# Nanobody design review: flagellar FliJ

The target is the flagellar FliJ protein from Bacillaceae.

Target sequence: MANDGRLVRLKQIYDEIETLNPEILSDLNKVIRLYSQAQMLIGYLDADALYRYGAIYAKRKRVHAEVIQASKGTVVEKESLAEIKTYELRLQEAEAKAESRKWQNLFKATENLIIAYRRDERTALEEYKKVNDIYGR

Starting nanobody, numbered sequentially along the chain: EVQLVESGGGLVQPGGSLTLSCAASGFIFEVNYMAWYRQAPGKKRELVAGVYSSDSTEYMDSVKGRFTISRDNAKNSVYLQMNSLRAEDTAVYYCAARLPLDPRTLYWGQGTLVTVSS

Structure prediction before any mutation:
Amino acid sequence: MANDGRLVRLKQIYDEIETLNPEILSDLNKVIRLYSQAQMLIGYLDADALYRYGAIYAKRKRVHAEVIQASKGTVVEKESLAEIKTYELRLQEAEAKAESRKWQNLFKATENLIIAYRRDERTALEEYKKVNDIYGR
Amino acid sequence: EVQLVESGGGLVQPGGSLTLSCAASGFIFEVNYMAWYRQAPGKKRELVAGVYSSDSTEYMDSVKGRFTISRDNAKNSVYLQMNSLRAEDTAVYYCAARLPLDPRTLYWGQGTLVTVSS
Repeated sequence: MANDGRLVRLKQIYDEIETLNPEILSDLNKVIRLYSQAQMLIGYLDADALYRYGAIYAKRKRVHAEVIQASKGTVVEKESLAEIKTYELRLQEAEAKAESRKWQNLFKATENLIIAYRRDERTALEEYKKVNDIYGR
Repeated sequence: EVQLVESGGGLVQPGGSLTLSCAASGFIFEVNYMAWYRQAPGKKRELVAGVYSSDSTEYMDSVKGRFTISRDNAKNSVYLQMNSLRAEDTAVYYCAARLPLDPRTLYWGQGTLVTVSS
């Protein structure tokens, strides 16, 4: 929930990446380093989102049990009332789960992008070596 | 899947005001560059205003001081407040986004028409 320095730094990293051209070898190396730093920050943000989901889940389970314990009626009637009373918590739970999934997916997508850029870097270095071999360097 | 849906366009008199809205989905909104572009008939699409993930903003010269771009990360929305509207502002306005993992590609909404006429 709180605005933290990790999100601020992630935004700064993305803004810096936008100034670079990964088709230029020196920029590509910097882009790889920046995305690697971003991935670490995304990992912390994902863990925080996962914790918030778990906390809401635990709260919903507790409130559900409290409503059942305090209510009268058949098992079915008690369960129905508990679901009515926890509806807003279930919406919060779904939102928190989706947020955690978004960060997890971004983490995985960033990893795949870094792998692809490292392959591009290897290819660019091999082309550089071919040019130098032609000129006797 | 990236989706951008504009709203708030319409007919307005010169000197009037209008607020455009763009609802975004399919990405983590707060880490993206968001922008408004416009295209008048027979003209090229041009950047009107942009807001970076850092909340830094940029404006074309002709709208500076009259238009304000803002974002609401809690609502996954970007807005364009247009004041002191002129006939020259008549155009289809497009919401655009640039995603951090693909910074060379703009994603576009369908557009919303703004007509400034007496």

All structures and binding effects described here are computed, not measured.

## Step 1: Glu30Arg/Leu101Val/Arg104Trp

The binder's Glu30, in CDR1, rests against target Lys11, near the like-charged Glu99. In CDR3, Leu101 contacts target Tyr35, Leu106, Ala109, Thr110 and Leu113, while Arg104 forms a salt bridge with target Glu23.

The triple swap ranks worse than the start and cannot be placed reliably on the target. Losing the salt bridge may contribute, but the three effects cannot be separated.

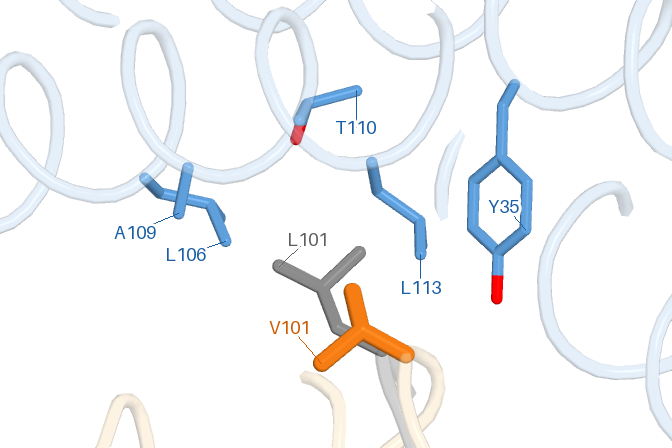
Leu101Val on the earlier pose, with the old side chain gray, the new one orange, and target Tyr35, Leu106, Ala109, Thr110 and Leu113 blue. In every panel, a dashed line is a polar contact in that particular model; the text counts only contacts that most of the models share.

## Step 2: Ser54Tyr

Ser54, in CDR2, hydrogen-bonds to target Asp15. With tyrosine here, the nanobody is predicted to bind more weakly. Its position becomes uncertain, perhaps because the ring cannot fit where the small serine reaches the carboxylate.

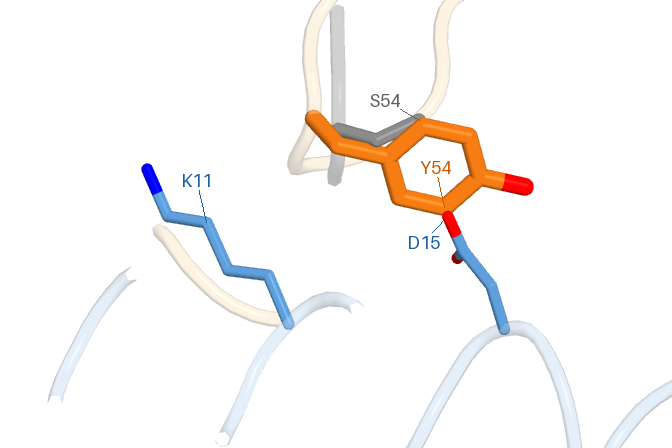
Ser54Tyr overlaid on the earlier pose, beside target Lys11 and Asp15.

## Step 3: Arg98Tyr

Arg98, in CDR3, makes a salt bridge with target Glu18. Tyrosine comes out behind in the prediction. No dependable binding mode emerges, plausibly because a neutral ring cannot replace the charge pairing.

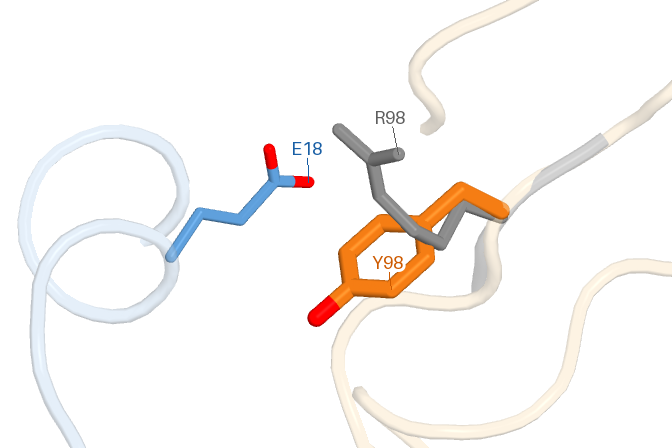
Arg98Tyr overlaid on the earlier pose, with target Glu18.

## Step 4: Glu30Arg/Ser54Lys/Leu101Met

These swaps replace Glu30 beside target Lys11, Ser54 at target Asp15, and Leu101 in the patch around target Ala109. The modelled interface deteriorates, so the start remains the working design.

The new contacts cannot be trusted. Arginine might repel Lys11, and lysine might be too long for serine's place despite its suitable charge, but neither is tested alone.

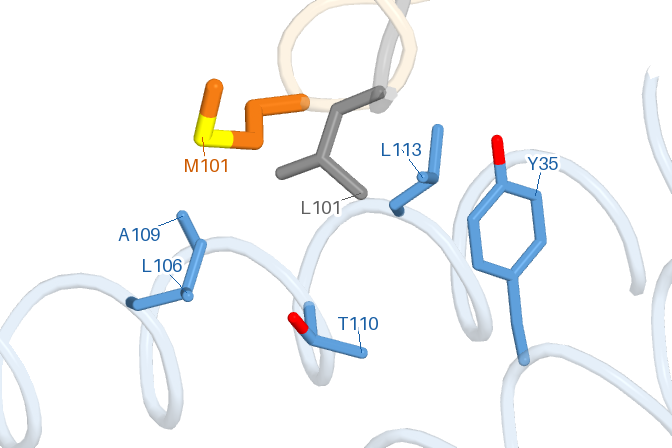
Leu101Met with target Tyr35, Leu106, Ala109, Thr110 and Leu113.

## Step 5: Ser53Pro

Ser53, in CDR2, lies against target Lys11 and hydrogen-bonds to Asp15. Proline ranks far better and enters the working design.

It keeps the Lys11 contact but gives up the hydrogen bond, so its contacts alone do not explain the gain. Proline restricts the backbone and may hold CDR2 in a shape that suits this helix.

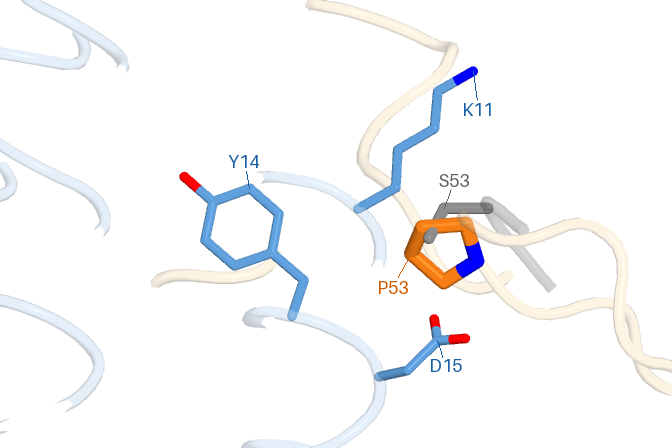
Ser53Pro beside target Lys11, Tyr14 and Asp15.

## Step 6: Asn32Thr

Asn32, in CDR1, has no consistent contact with the target. The swap is predicted to be harmful. Threonine finds no partner either, so the cause may be indirect, such as a change in loop shape.

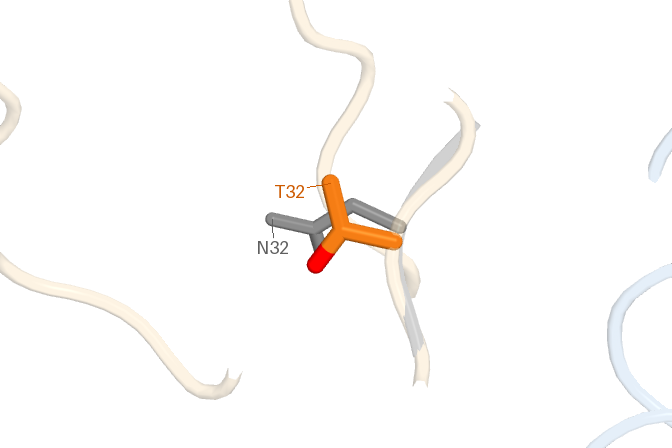
Asn32Thr, with no target residue near enough to draw.

## Step 7: Arg98Asn

Asparagine replaces the arginine paired with target Glu18. This variant falls far behind the working design in the prediction, with no well-defined placement. Both neutral replacements fare poorly, suggesting that arginine's charge and reach matter.

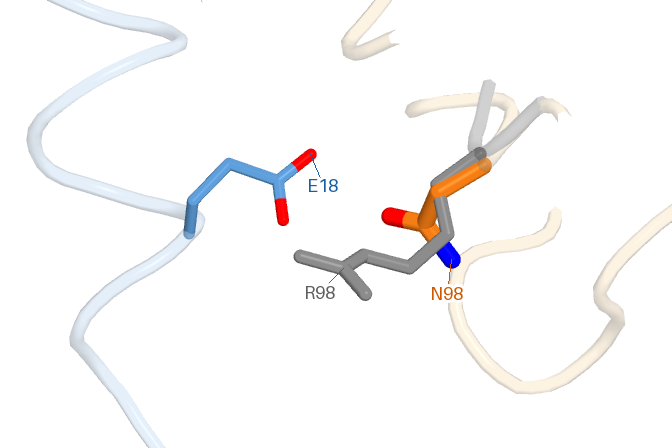
Arg98Asn superimposed on the earlier pose, with target Glu18.

## Step 8: Ile28Asp/Glu30Ala/Tyr52Arg

In the working design, Ile28 of CDR1 nestles against target Lys102, Trp103 and Leu106. Binder Glu30 meets target Lys11, and Tyr52 of CDR2 lies along target Glu18. Together the swaps rank worse.

Asp28 has no lasting contact and Ala30 only grazes Lys11. Arg52 meets target Asp15, and binder Tyr33 settles against Glu18. The likeliest cost is putting a charge in Ile28's hydrophobic site, though that change is not isolated.

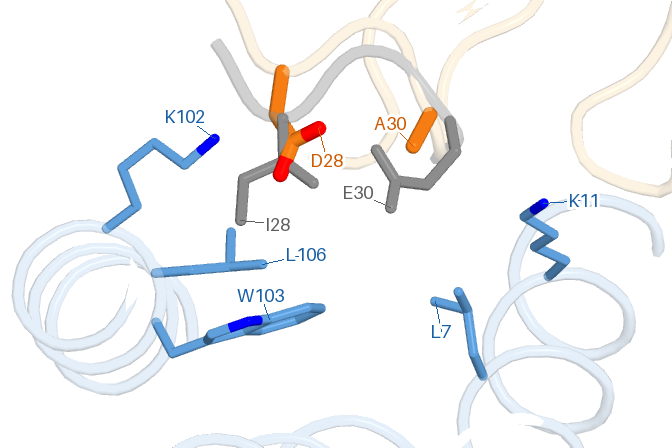
Ile28Asp/Glu30Ala with target Leu7, Lys11, Lys102, Trp103 and Leu106.

## Step 9: Pro100Ile

Pro100, in CDR3, sits against target Tyr14, and its backbone hydrogen-bonds to target Tyr35. The isoleucine variant is predicted to bind much more weakly. Its docking is uncertain, which suggests that hydrophobicity cannot substitute for proline's compact ring and backbone geometry.

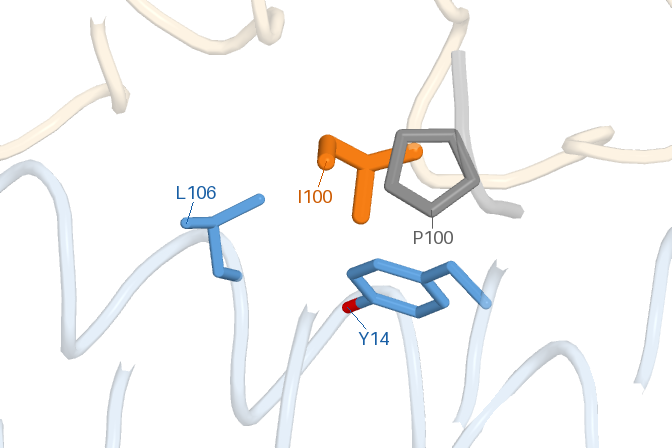
Pro100Ile with target Tyr14 and Leu106.

## Step 10: Tyr33Arg/Tyr52Ile/Pro103Glu

All three binder residues border target Glu18. Tyr52 contacts it firmly, while Tyr33 and Pro103 do so lightly, the proline also brushing target Ile17 and Tyr35.

The modelled interface deteriorates sharply, leaving no reliable arrangement to inspect. Repulsion between Glu103 and Glu18 is one possible cause, alongside the loss of two aromatic rings and a proline.

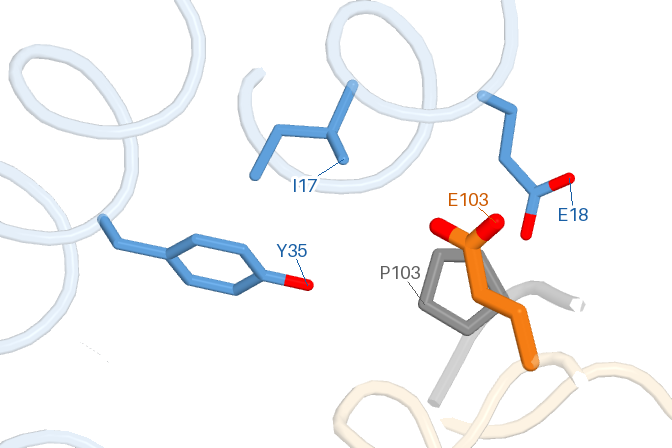
Pro103Glu near target Ile17, Glu18 and Tyr35.

## Step 11: Ser56Tyr

Ser56, in CDR2, makes only glancing contact with target Asp15. Tyrosine ranks far worse, and the complex is no longer clearly defined. So faint a contact does not explain the drop, though the ring may crowd the loop.

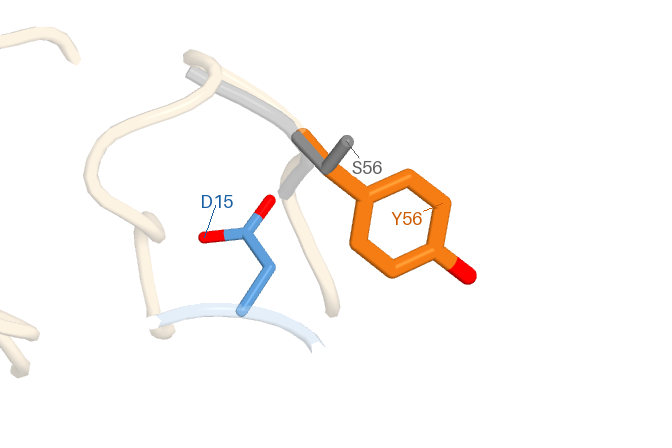
Ser56Tyr superimposed on the earlier pose, with target Asp15.

## Step 12: Leu101Ala

This swap trims the leucine that spans target Tyr35, Leu106, Ala109, Thr110 and Leu113. The result is predicted to bind more tightly and becomes the working design.

Ala101 retains only the Ala109 contact. Elsewhere, binder Glu30 gains a salt bridge with target Lys11, and binder Pro103 closes onto Leu113. The smaller side chain may let the whole nanobody seat better. Valine and methionine appeared only alongside other swaps, so they establish no trend in size.

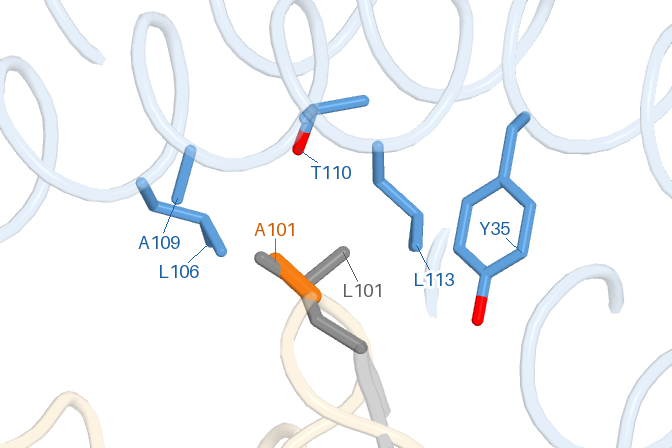
Leu101Ala with target Tyr35, Leu106, Ala109, Thr110 and Leu113.

## Step 13: Phe27Met/Tyr52Phe/Asp102Glu

On the binder, Phe27 skims target Lys102, Tyr52 rests on target Glu18, and Asp102 has no stable target partner. The combination comes out ahead in the prediction, and all three swaps carry forward.

Met27 remains marginal and Glu102 unengaged, while Phe52 covers target Asp15 as well as Glu18. That broader packing could help, but no single swap can be credited.

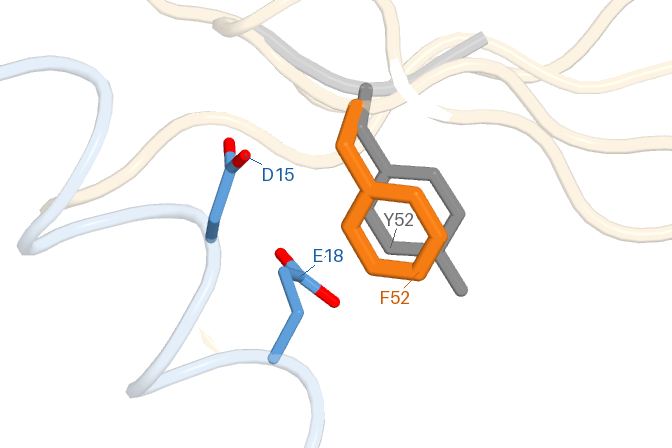
Tyr52Phe beside target Asp15 and Glu18.

## Step 14: Pro53Asn

Binder Pro53 now contacts target Lys11 and Tyr14. Changing it to asparagine is predicted to be harmful, so proline stays.

Asn53 keeps both contacts and adds a hydrogen bond to target Asp15. However, binder Phe52 loses its packing against Asp15, and Ser54 its bond to the backbone of target Gln12. As in step 5, loop shape seems worth more than a hydrogen bond from this position.

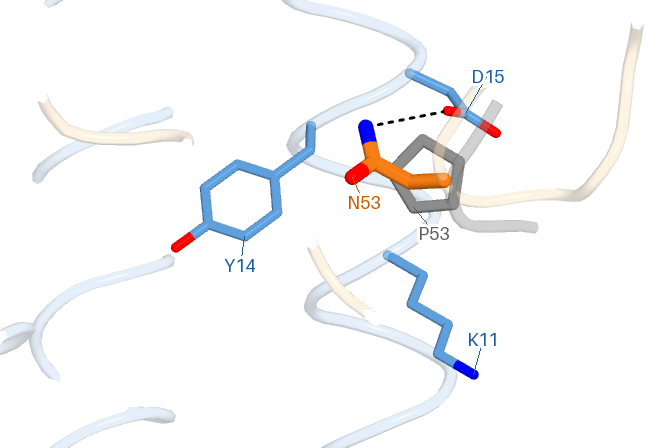
Pro53Asn with target Lys11, Tyr14 and Asp15.

## Step 15: Phe52Tyr

This swap restores the hydroxyl on the ring lying against target Asp15 and Glu18. It ranks about the same, and the working design keeps phenylalanine.

Tyr52 contacts only Glu18. The extra Asp15 packing therefore appears to matter little, leaving the gain in step 13 unexplained.

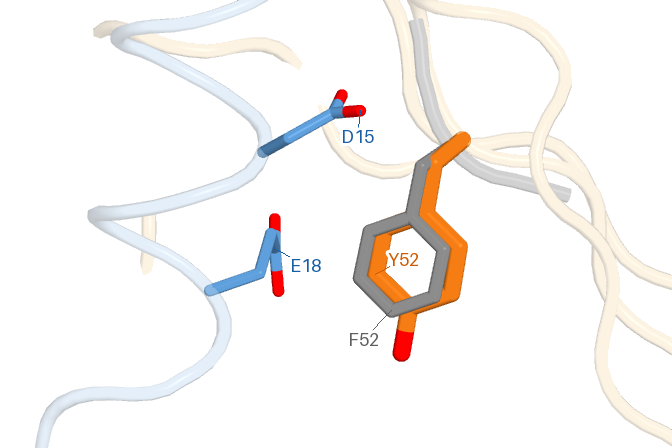
Phe52Tyr beside target Asp15 and Glu18.

## Step 16: Ser54Met

Binder Ser54 hydrogen-bonds to the backbone of target Gln12, and to target Asp15 through both its side chain and its backbone. With methionine, predicted binding is far weaker.

The variant has no trustworthy placement. Like tyrosine in step 2, methionine probably adds too much bulk, and it lacks serine's short-reaching hydroxyl.

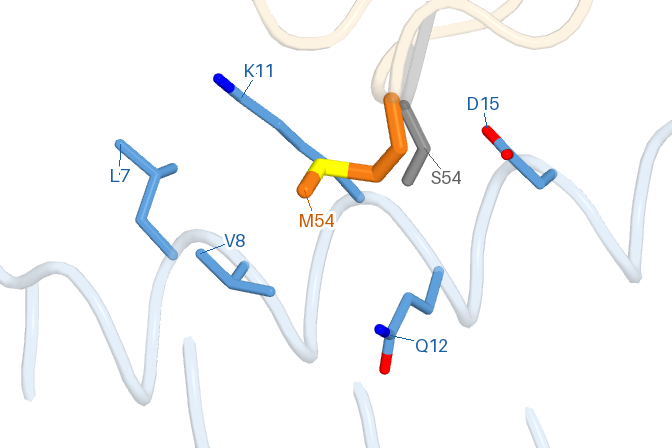
Ser54Met on the earlier pose, with target Leu7, Val8, Lys11, Gln12 and Asp15.

## The final design and what FliJ wants

The best design carries Phe27Met/Tyr52Phe/Ser53Pro/Leu101Ala/Asp102Glu. It ranks far better than the start, and its interface is predicted with confidence.

Final sequence: EVQLVESGGGLVQPGGSLTLSCAASGMIFEVNYMAWYRQAPGKKRELVAGVFPSDSTEYMDSVKGRFTISRDNAKNSVYLQMNSLRAEDTAVYYCAARLPAEPRTLYWGQGTLVTVSS

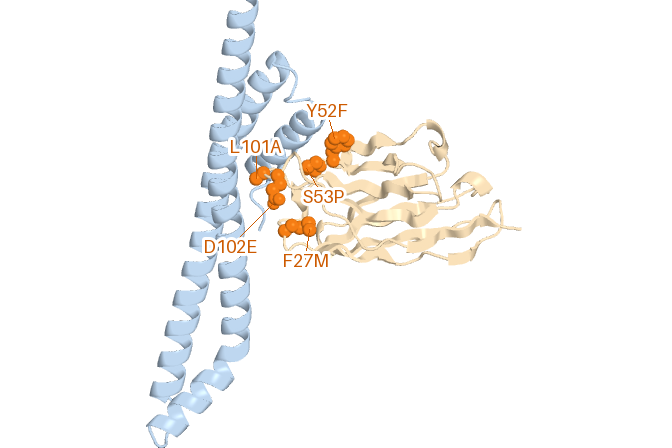
The final complex, with the target pale blue, the binder pale orange, and side chains that differ from the start as orange spheres.

Along the target helix from Lys11 to Glu18, the predictions favor a binder with proline at 53, serine at 54 and arginine at 98. Either phenylalanine or tyrosine serves at 52. They also favor proline at 100 against target Tyr14, and alanine over leucine at 101, facing target Ala109.

The modelled interface further suggests keeping hydrophobic Ile28 against target Trp103, Glu30 paired with target Lys11, Pro103 on target Leu113, and Arg104 paired with target Glu23. The evidence here is weaker, because these positions change only in combination.

The predictions argue against bulky side chains at binder positions 54 and 56, neutral ones at 98, and replacing the prolines at 53 and 100. They also favor retaining Asn32, even though it has no steady partner on the target.